Researcher: The site on this SCP2 domain-containing protein from Burkholderiales sets leucine, isoleucine and valine beside arginine and lysine. How does a minibinder cover the greasy groups while accommodating the positive charges?

The target sequence: MKLYDEQWVSELARRAASDEVFQRKARGFDAIYQYVVKPPKESAGDKPFVWWIKFPEATVHGLGLHEKPSFTMTTSYEIFHDVLAGKTNAIVALTARRIFVAGDLLKLLRFTAAINRIVELMQGIPAEAEGGLGPIA

The starting binder: QKPRTREEMVEFLIDALDFAVDKDIDDEALTNKLAKYLLKLIKADDDAAAATILASARAELPDFFARFERYRREQRRRR

Co-folded model of the target and the binder:
């Protein structure tokens, strides 16, 4: 499947909803988390990859922009691919200003363990990347 | 191994937060304090400011960091 397409988002949501480790770490993390990933540089002008997931349930998710997200993450295709390839941590990338998050950042950081776990689940989904980047998983 | 850069200190505190959640899942006071220090580290201007923030965290939570650092040493000995 292709990274960040509808099938990929559905599979991520299915795994998060059934992952006991994620559910334990995300207990109390009641949030609508919006993802916005820019297209790869060689596809400049293409639409961004945009999806949202309601945590912790994750079975409540969708494509496009939610009207009132709790958090909105914005980053480039290449940076988020580095996170998924295990080359950097998402919160470290936030520190380096390569990932931007709108929302209550202190609340987000209280759930660092849940954020790390959802990234681990993403890393486990076999997917083809664009922009000359290697596959995930 | 002692973190030297702001980024390494952020990584260290991320690992501390993961450890705290795994061992003390219902201790909101601990995780709130660690998250506040992590936010300060993320906003720190340089490595010296980050080091001062991390030192403050260690001073406020000495028993927790003693447990965490023992855990890290044991993980290194096994692999």
């Amino acid at each position: 499947m292709k990274l960040y397409d509808e099938q990929w988002v559905s599979e991520l949501a299915r795994r998060a909803a059934s992952d006991e480790v994620f559910q334990r770490k995300a207990r109390g993390f009641d949030a609508i988390y919006q993802y916005v990933v820019k297209p790869p540089k060689e596809s400049a002008g293409d639409k961004p990859f945009v999806w949202w997931i309601k945590f912790p349930e994750a079975t409540v998710h969708g494509l496009g922009l939610h009207e009132k997200p709790s958090f909105t993450m914005t980053t480039s295709y290449e940076i988020f691919h580095d996170v998924l390839a295990g080359k950097t941590n998402a919160i470290v990338a936030l520190t380096a200003r390569r990932i931007f998050v709108a929302g209550d950042l202190l609340k987000l950081l209280r759930f660092t363990a849940a954020i790390n776990r959802i990234v681990e689940l993403m890393q486990g989904i076999p997917a083809e990347a664009e922009g000359g980047l290697g596959p995930i998983a | 191994q002692k973190p030297r850069t702001r980024e390494e200190m952020v990584e260290f505190l991320i690992d501390a937060l993961d450890f705290a959640v795994d061992k003390d899942i219902d201790d909101e006071a601990l995780t709130n304090k660690l998250a506040k220090y992590l936010l300060k580290l993320i906003k720190a201007d340089d490595d010296a400011a980050a080091a001062t923030i991390l030192a403050s965290a260690r001073a406020e939570l000495p028993d927790f960091f003693a447990r965490f650092e023992r855990y890290r040493r044991e993980q290194r000995r096994r692999r």

Modeller: It begins with two helices against the site and a connecting loop near the target's Arg24. All the structures and effects here come from comparing computed models, and none is measured.

Researcher: Say we swap the binder's lysine 40 to glycine. Gain, loss, or no real change in binding?

Modeller: A predicted gain, so this becomes the parent sequence. Neither residue at this second-helix position keeps contact with the target. Elsewhere, binder Glu28 gains a salt bridge to target Arg110, and binder Thr31 settles against the same arginine. The benefit looks indirect, perhaps a small adjustment of the helix.

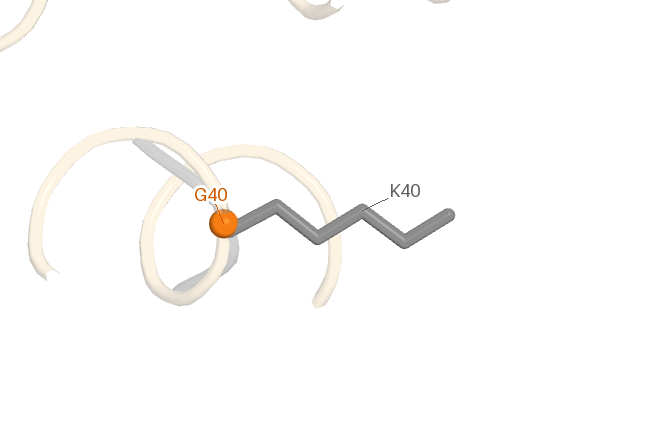
Lysine 40 to glycine, with no target residue near enough to draw; in close-ups, old side chains are gray, new ones orange and target residues blue. Throughout, dashed lines are the polar contacts of just the one model drawn; a bond that most other predictions lack is treated as absent in the text.

Researcher: Are isoleucine 14 to valine and asparagine 32 to glutamate, together, likely to hurt the interaction?

Modeller: No, they are predicted to help, and both join the parent sequence. On the first helix, Val14 keeps isoleucine's contacts with target Ile91 and Thr112, while binder Val10 now reaches target Ile91, Val92 and Thr95. On the second, Glu32 turns a hydrogen bond with target Arg110 into a salt bridge, and binder Glu28 loses its own. Either swap could be responsible.

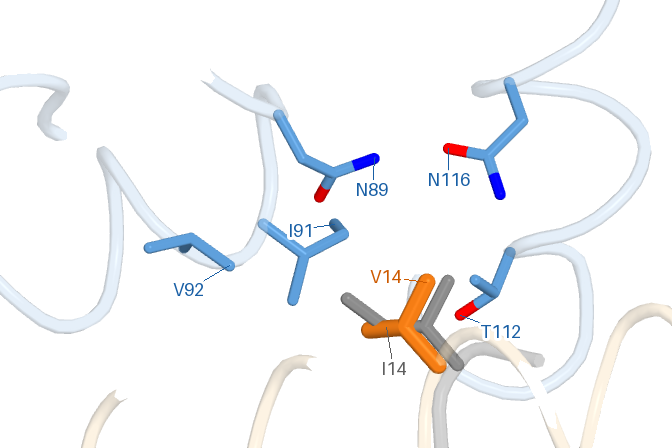
Isoleucine 14 to valine, near target Ile91 and Thr112.

Researcher: Assess whether alanine 35 to leucine damages binding.

Modeller: It does; predicted binding suffers badly. Both residues meet target Leu109 and Arg110 from the second helix, but the first helix loses contacts, including binder Val14 with target Ile91. Binder Arg6 also ends up near the like charge of target Arg97. The larger side chain probably wedges the binder out of position.

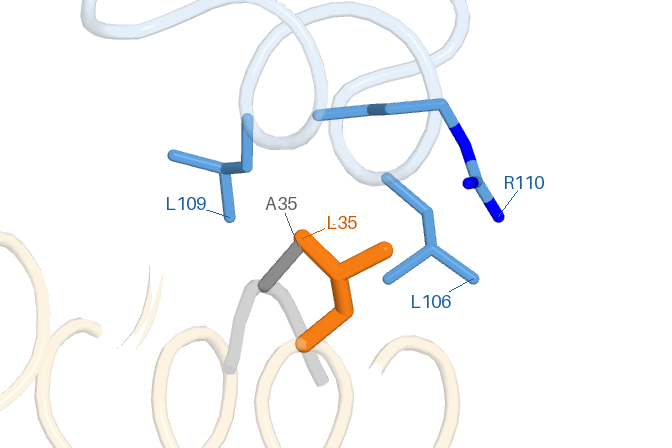
Alanine 35 to leucine, beside target Leu106, Leu109 and Arg110.

Researcher: Rate arginine 6 to glutamate combined with aspartate 26 to threonine.

Modeller: Very harmful, by prediction. Binder Arg6, early in the first helix, donates a hydrogen bond to the backbone of target Thr95, whereas glutamate merely rests against that residue. In the loop, threonine cannot keep Asp26's salt bridge to target Arg27. Two polar links go at once, so their costs cannot be separated.

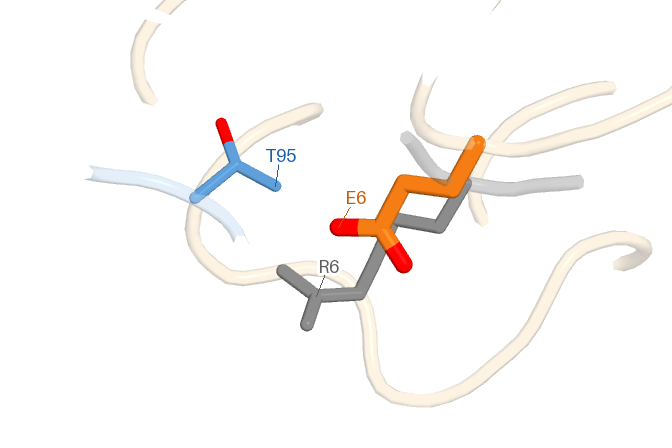
Arginine 6 to glutamate, beside target Thr95.

Researcher: Say whether leucine 17 to tyrosine raises binding.

Modeller: It doesn't; it sharply lowers predicted binding. The first-helix leucine only grazes target Leu109 and Thr112. Tyrosine hydrogen-bonds to the backbone of target Leu109 and Arg110 and touches Thr112 and Ala113, though binder Thr31 leaves Arg110. The added contacts don't explain the drop; the ring may be too bulky.

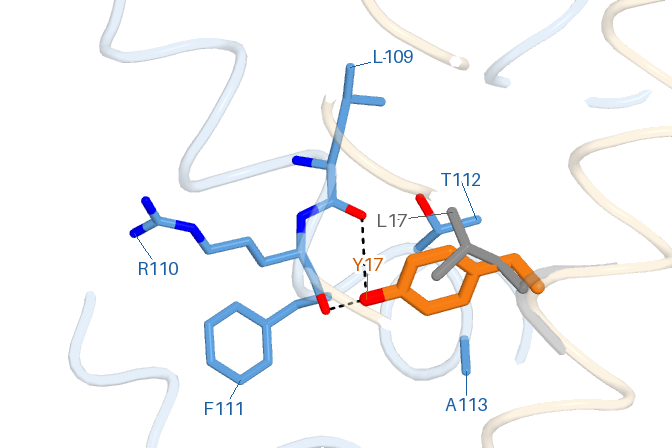
Leucine 17 to tyrosine, along target residues Leu109 to Ala113.

Researcher: Suppose we change isoleucine 42 to leucine. Gain, loss, or no change?

Modeller: A predicted loss. Both isomers lie against target Thr95 and Leu109 from the second helix, but binder Val10 loses target Ile91. Moving the side chain's branch point may disturb the neighbouring packing.

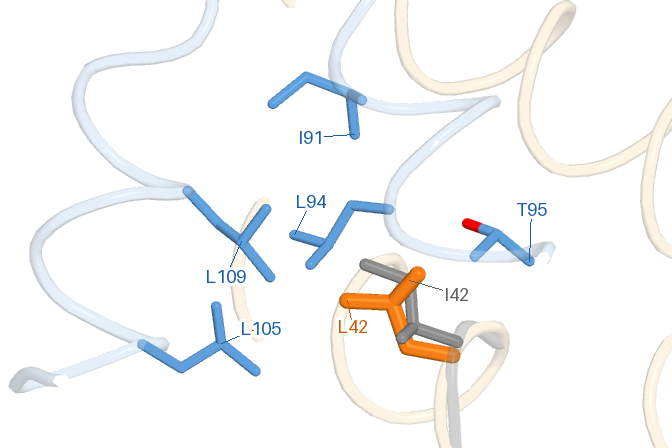
Isoleucine 42 to leucine, near target Thr95 and Leu109.

Researcher: Would glutamate 11 to leucine hurt the interaction?

Modeller: No, in the models it stays about the same. Leucine keeps this first-helix position's contact with target Val92 and adds Asn89, but a greasier side chain brings no evident advantage. The parent sequence keeps glutamate.

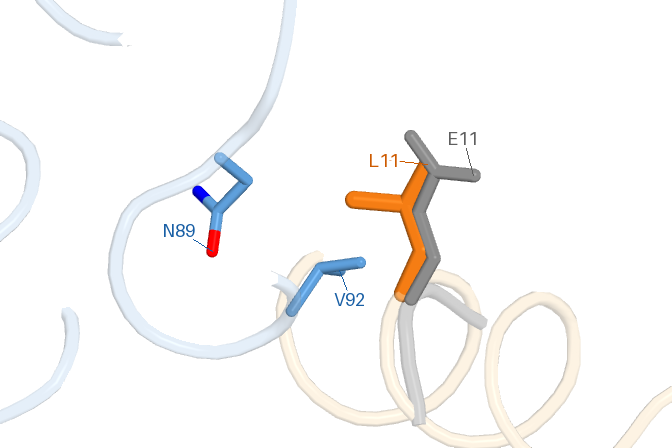
Glutamate 11 to leucine, beside target Asn89 and Val92.

Researcher: Does alanine 35 to tryptophan damage binding?

Modeller: It does, severely, in the prediction. Alanine fits against target Leu109 and Arg110, but with tryptophan the binder finds no reliable placement. Taken with the leucine mutant, this suggests room for little more than a methyl group.

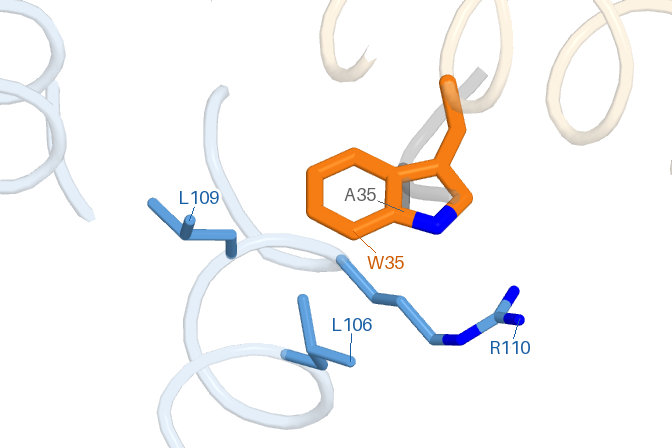
Alanine 35 to tryptophan, near target Leu109 and Arg110.

Researcher: How do you rate aspartate 26 to tryptophan with isoleucine 42 to valine?

Modeller: Most likely very harmful to modelled binding. Trp26 gives up the salt bridge to target Arg27 and finds no lasting replacement, while Val42 trades target Thr95 and Leu109 for Leu94. Binder Ile25 also leaves target Arg24, and binder Glu11 leaves Val92. This mutant alone cannot apportion the blame.

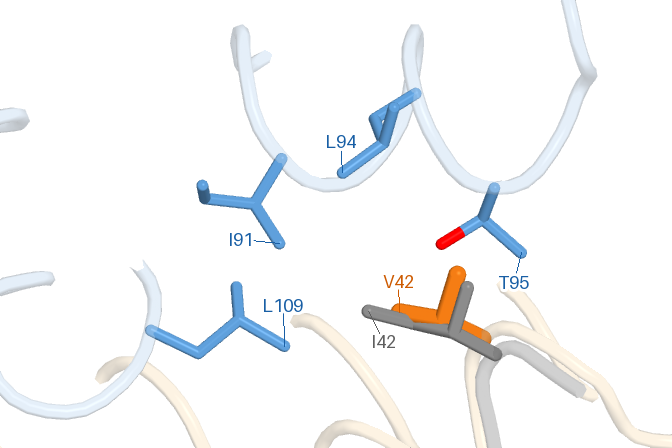
Isoleucine 42 to valine in the double mutant, near target Leu94, Thr95 and Leu109.

Researcher: Does isoleucine 42 to valine alone raise binding?

Modeller: It doesn't; predicted binding is flat, and isoleucine stays. The shorter valine only brushes the target around Thr95 and Leu109, yet is tolerated, perhaps because it branches at the beta carbon as isoleucine does. The previous loss therefore points to Trp26, alone or in combination.

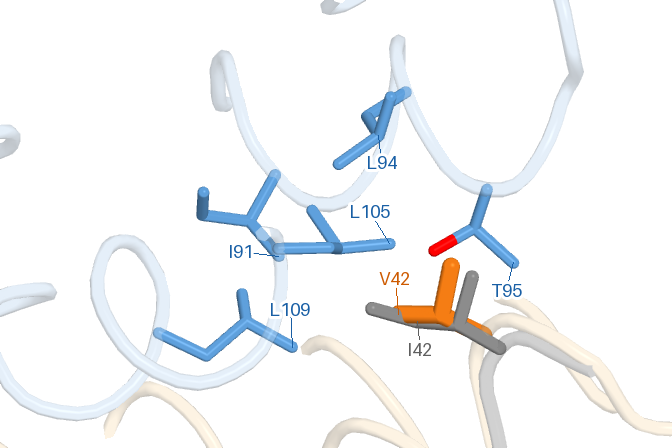
Isoleucine 42 to valine alone, near target Thr95, Leu105 and Leu109.

Researcher: Say we put in leucine 39 to isoleucine. Gain, loss, or neither?

Modeller: A loss is predicted. Either residue reaches from the second helix to target Leu105, Leu106 and Leu109, but the mutant loses binder Asp26's salt bridge to target Arg27. Leucine's shape may seat the binder better, though the local contacts don't show how.

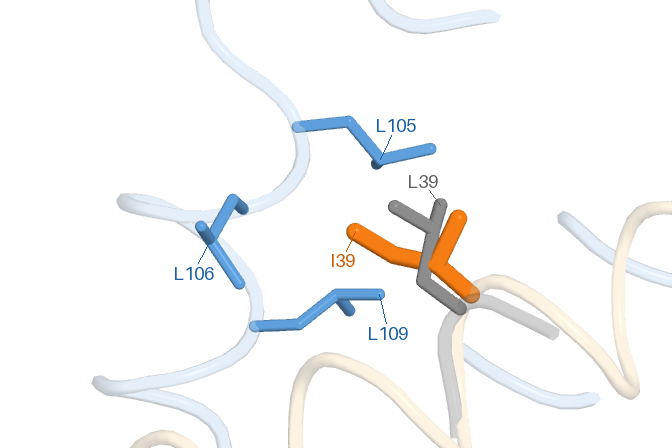
Leucine 39 to isoleucine, against target Leu105, Leu106 and Leu109.

Researcher: Is valine 21 to leucine likely to hurt?

Modeller: Yes, it is expected to hurt a great deal. Late in the first helix, valine rests on target Ala113, whereas leucine only skims Ala113 and Arg110. Binder Val10 loses target Ile91 and Val92, and binder Asp26 loses its salt bridge. The added length seems to unseat the helix.

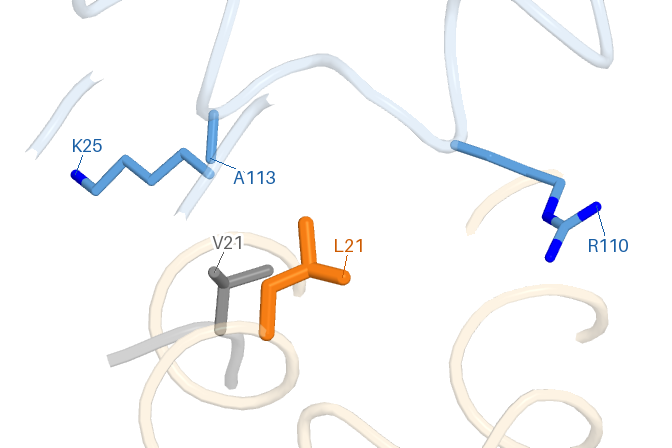
Valine 21 to leucine, near target Lys25, Arg110 and Ala113.

Researcher: Assess whether valine 14 to glutamate damages binding.

Modeller: It does; modelled binding falls steeply. Glutamate keeps target Thr112 but loses Ile91, and the whole binder shifts. New contacts form around binder positions 17 to 22, while binder Arg6 loses its hydrogen bond and Val10 leaves target Ile91 and Val92. A charge is probably costly against this hydrophobic patch.

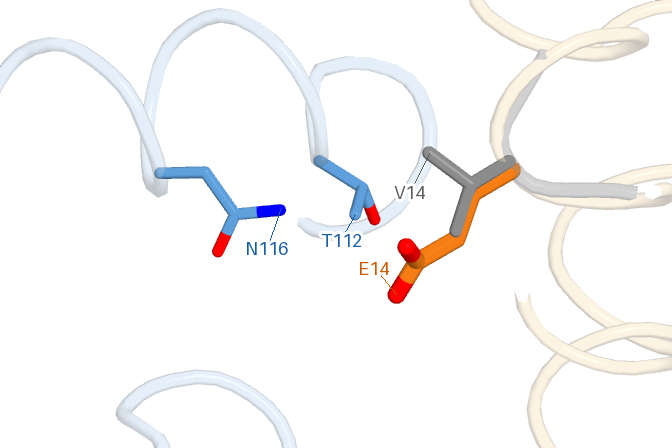
Valine 14 to glutamate, near target Thr112 and Asn116, with the old binder overlaid on the new pose.

Researcher: Rate aspartate 18 to methionine together with leucine 38 to phenylalanine.

Modeller: Strongly harmful, the models suggest. In the parent sequence, Asp18 on the first helix touches target Ala113, and Leu38 on the second touches target Leu109. The mutant has no dependable bound arrangement. Both replacements are larger, so crowding is plausible, but either could be the cause.

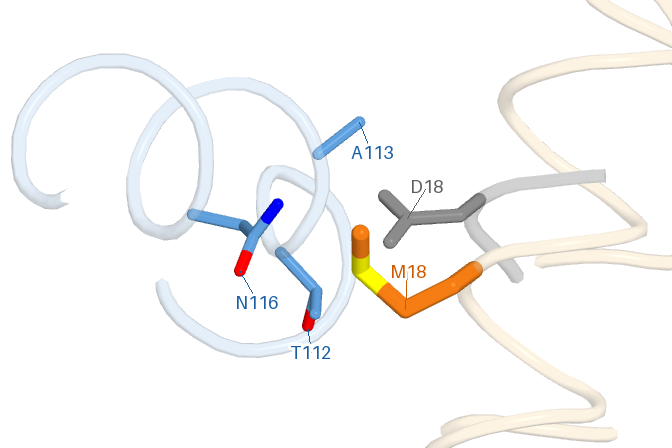
Aspartate 18 to methionine, near target Thr112, Ala113 and Asn116.

Researcher: Say whether isoleucine 42 to phenylalanine raises binding.

Modeller: It doesn't; predicted binding drops. The ring keeps target Thr95 and picks up Leu94 and Leu105, but leaves Leu109. Binder Asp26 loses its salt bridge and, as with leucine here, binder Val10 loses target Ile91. A compact, beta-branched residue seems to fit best.

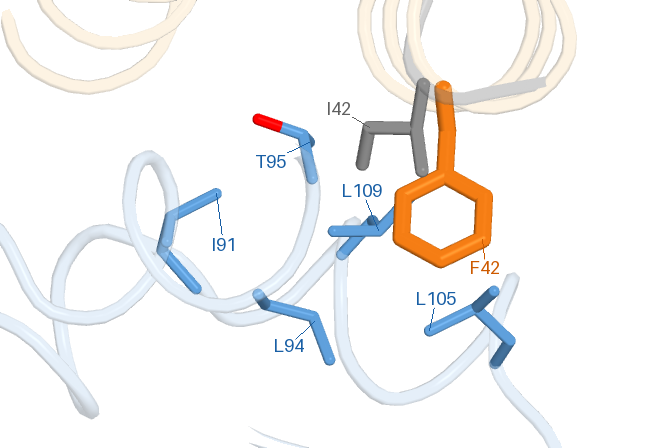
Isoleucine 42 to phenylalanine, among target Leu94, Thr95, Leu105 and Leu109.

Researcher: Suppose we swap valine 21 to serine. Gain, loss, or no change?

Modeller: A predicted gain, and serine enters the parent sequence. It leaves target Ala113, lies against Lys25 and forms a hydrogen bond with Arg24 involving the backbone. Binder Asp18 gains target Asn116, although binder Ile25 loses Arg24. Given leucine's result, a small polar residue may let the helix settle closer to these basic residues.

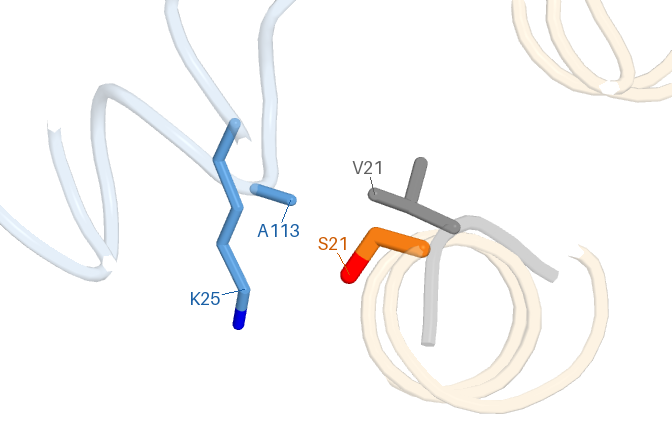
Valine 21 to serine, near target Lys25 and Ala113.

Researcher: Would arginine 6 to glutamine plus aspartate 26 to serine hurt?

Modeller: Yes, the pair is predicted to weaken binding. Gln6 touches target Thr95 without arginine's hydrogen bond, and Ser26 loses the salt bridge to target Arg27. Binder Asp22 also loses its bridge to target Arg24. Staying polar is apparently not enough, though again the two swaps are inseparable.

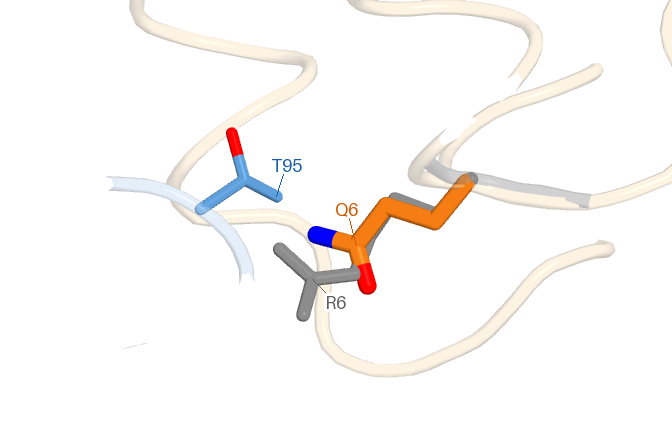
Arginine 6 to glutamine, beside target Thr95.

Researcher: Do valine 14 to arginine and aspartate 22 to glutamine together damage binding?

Modeller: They do; predicted binding suffers heavily. Neither new residue holds on to the target, so Val14's contacts with target Ile91 and Thr112 vanish, as do Asp22's salt bridges from the first helix to target Arg24 and Lys25. Binder Asp26 loses its bridge too. This fits charge being unwelcome at position 14, but the lost acid could matter as much.

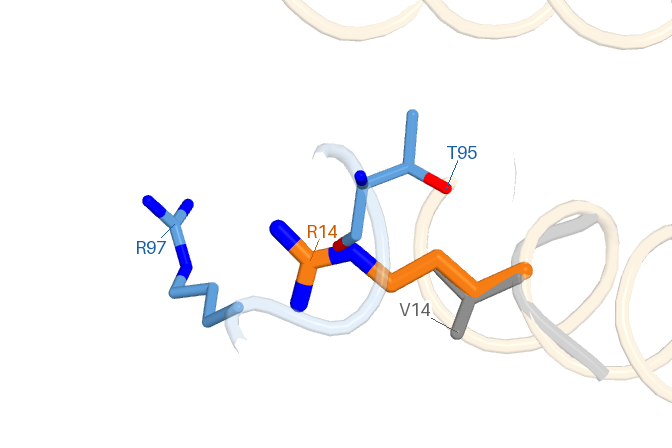
Valine 14 to arginine, with target Thr95 and Arg97 and the old binder overlaid on the new pose.

Researcher: Rate glutamate 11 to lysine.

Modeller: Neutral, most likely, going by the prediction, so glutamate stays. Like leucine, lysine keeps target Val92 and adds Asn89. Acidic, basic and hydrophobic residues fare alike, suggesting an undemanding edge position.

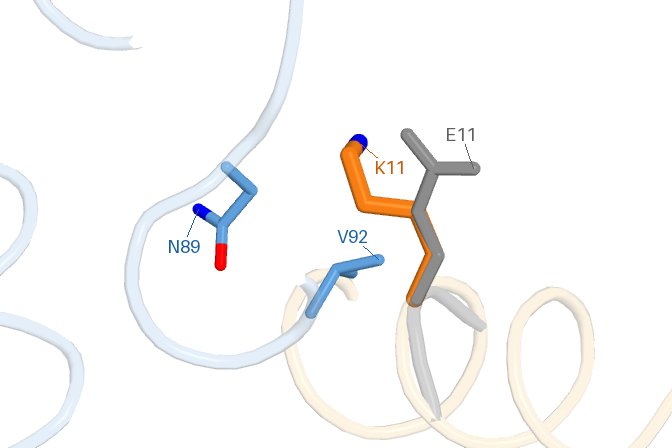
Glutamate 11 to lysine, beside target Asn89 and Val92.

Researcher: Which design comes out best overall?

Modeller: The one carrying lysine 40 to glycine, isoleucine 14 to valine, asparagine 32 to glutamate and valine 21 to serine. Its interface is confidently modelled, and it is predicted to bind far better than the start.

Its sequence: QKPRTREEMVEFLVDALDFASDKDIDDEALTEKLAKYLLGLIKADDDAAAATILASARAELPDFFARFERYRREQRRRR

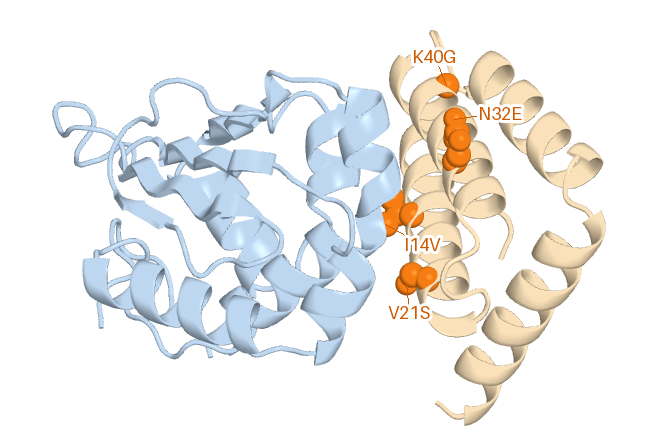
The final complex, with the target pale blue, the binder pale orange and the changed side chains as orange spheres.

Researcher: What does this target want from a binder?

Modeller: The predictions favor a closely fitted hydrophobic centre. Binder Val10 and Val14 cover target Ile91, while Leu38, Leu39 and a beta-branched residue at 42 gather around target Leu109. Position 35 does best as alanine, 17 as leucine, and 21 as a small polar serine. Position 11 is permissive, and glycine at 40 seems to help indirectly.

Around that centre, the favored design pairs binder Asp22 with target Arg24 and Lys25, Asp26 with Arg27, and Glu32 with Arg110. Binder Arg6 hydrogen-bonds to the target's Thr95 backbone, and Asp18 to its Asn116. Support for these polar residues is less direct, since each changes only alongside another swap. The models argue against removing those links, placing a charge at 14, changing the branching at 39 or 42, or adding bulk at 17, 21 or 35.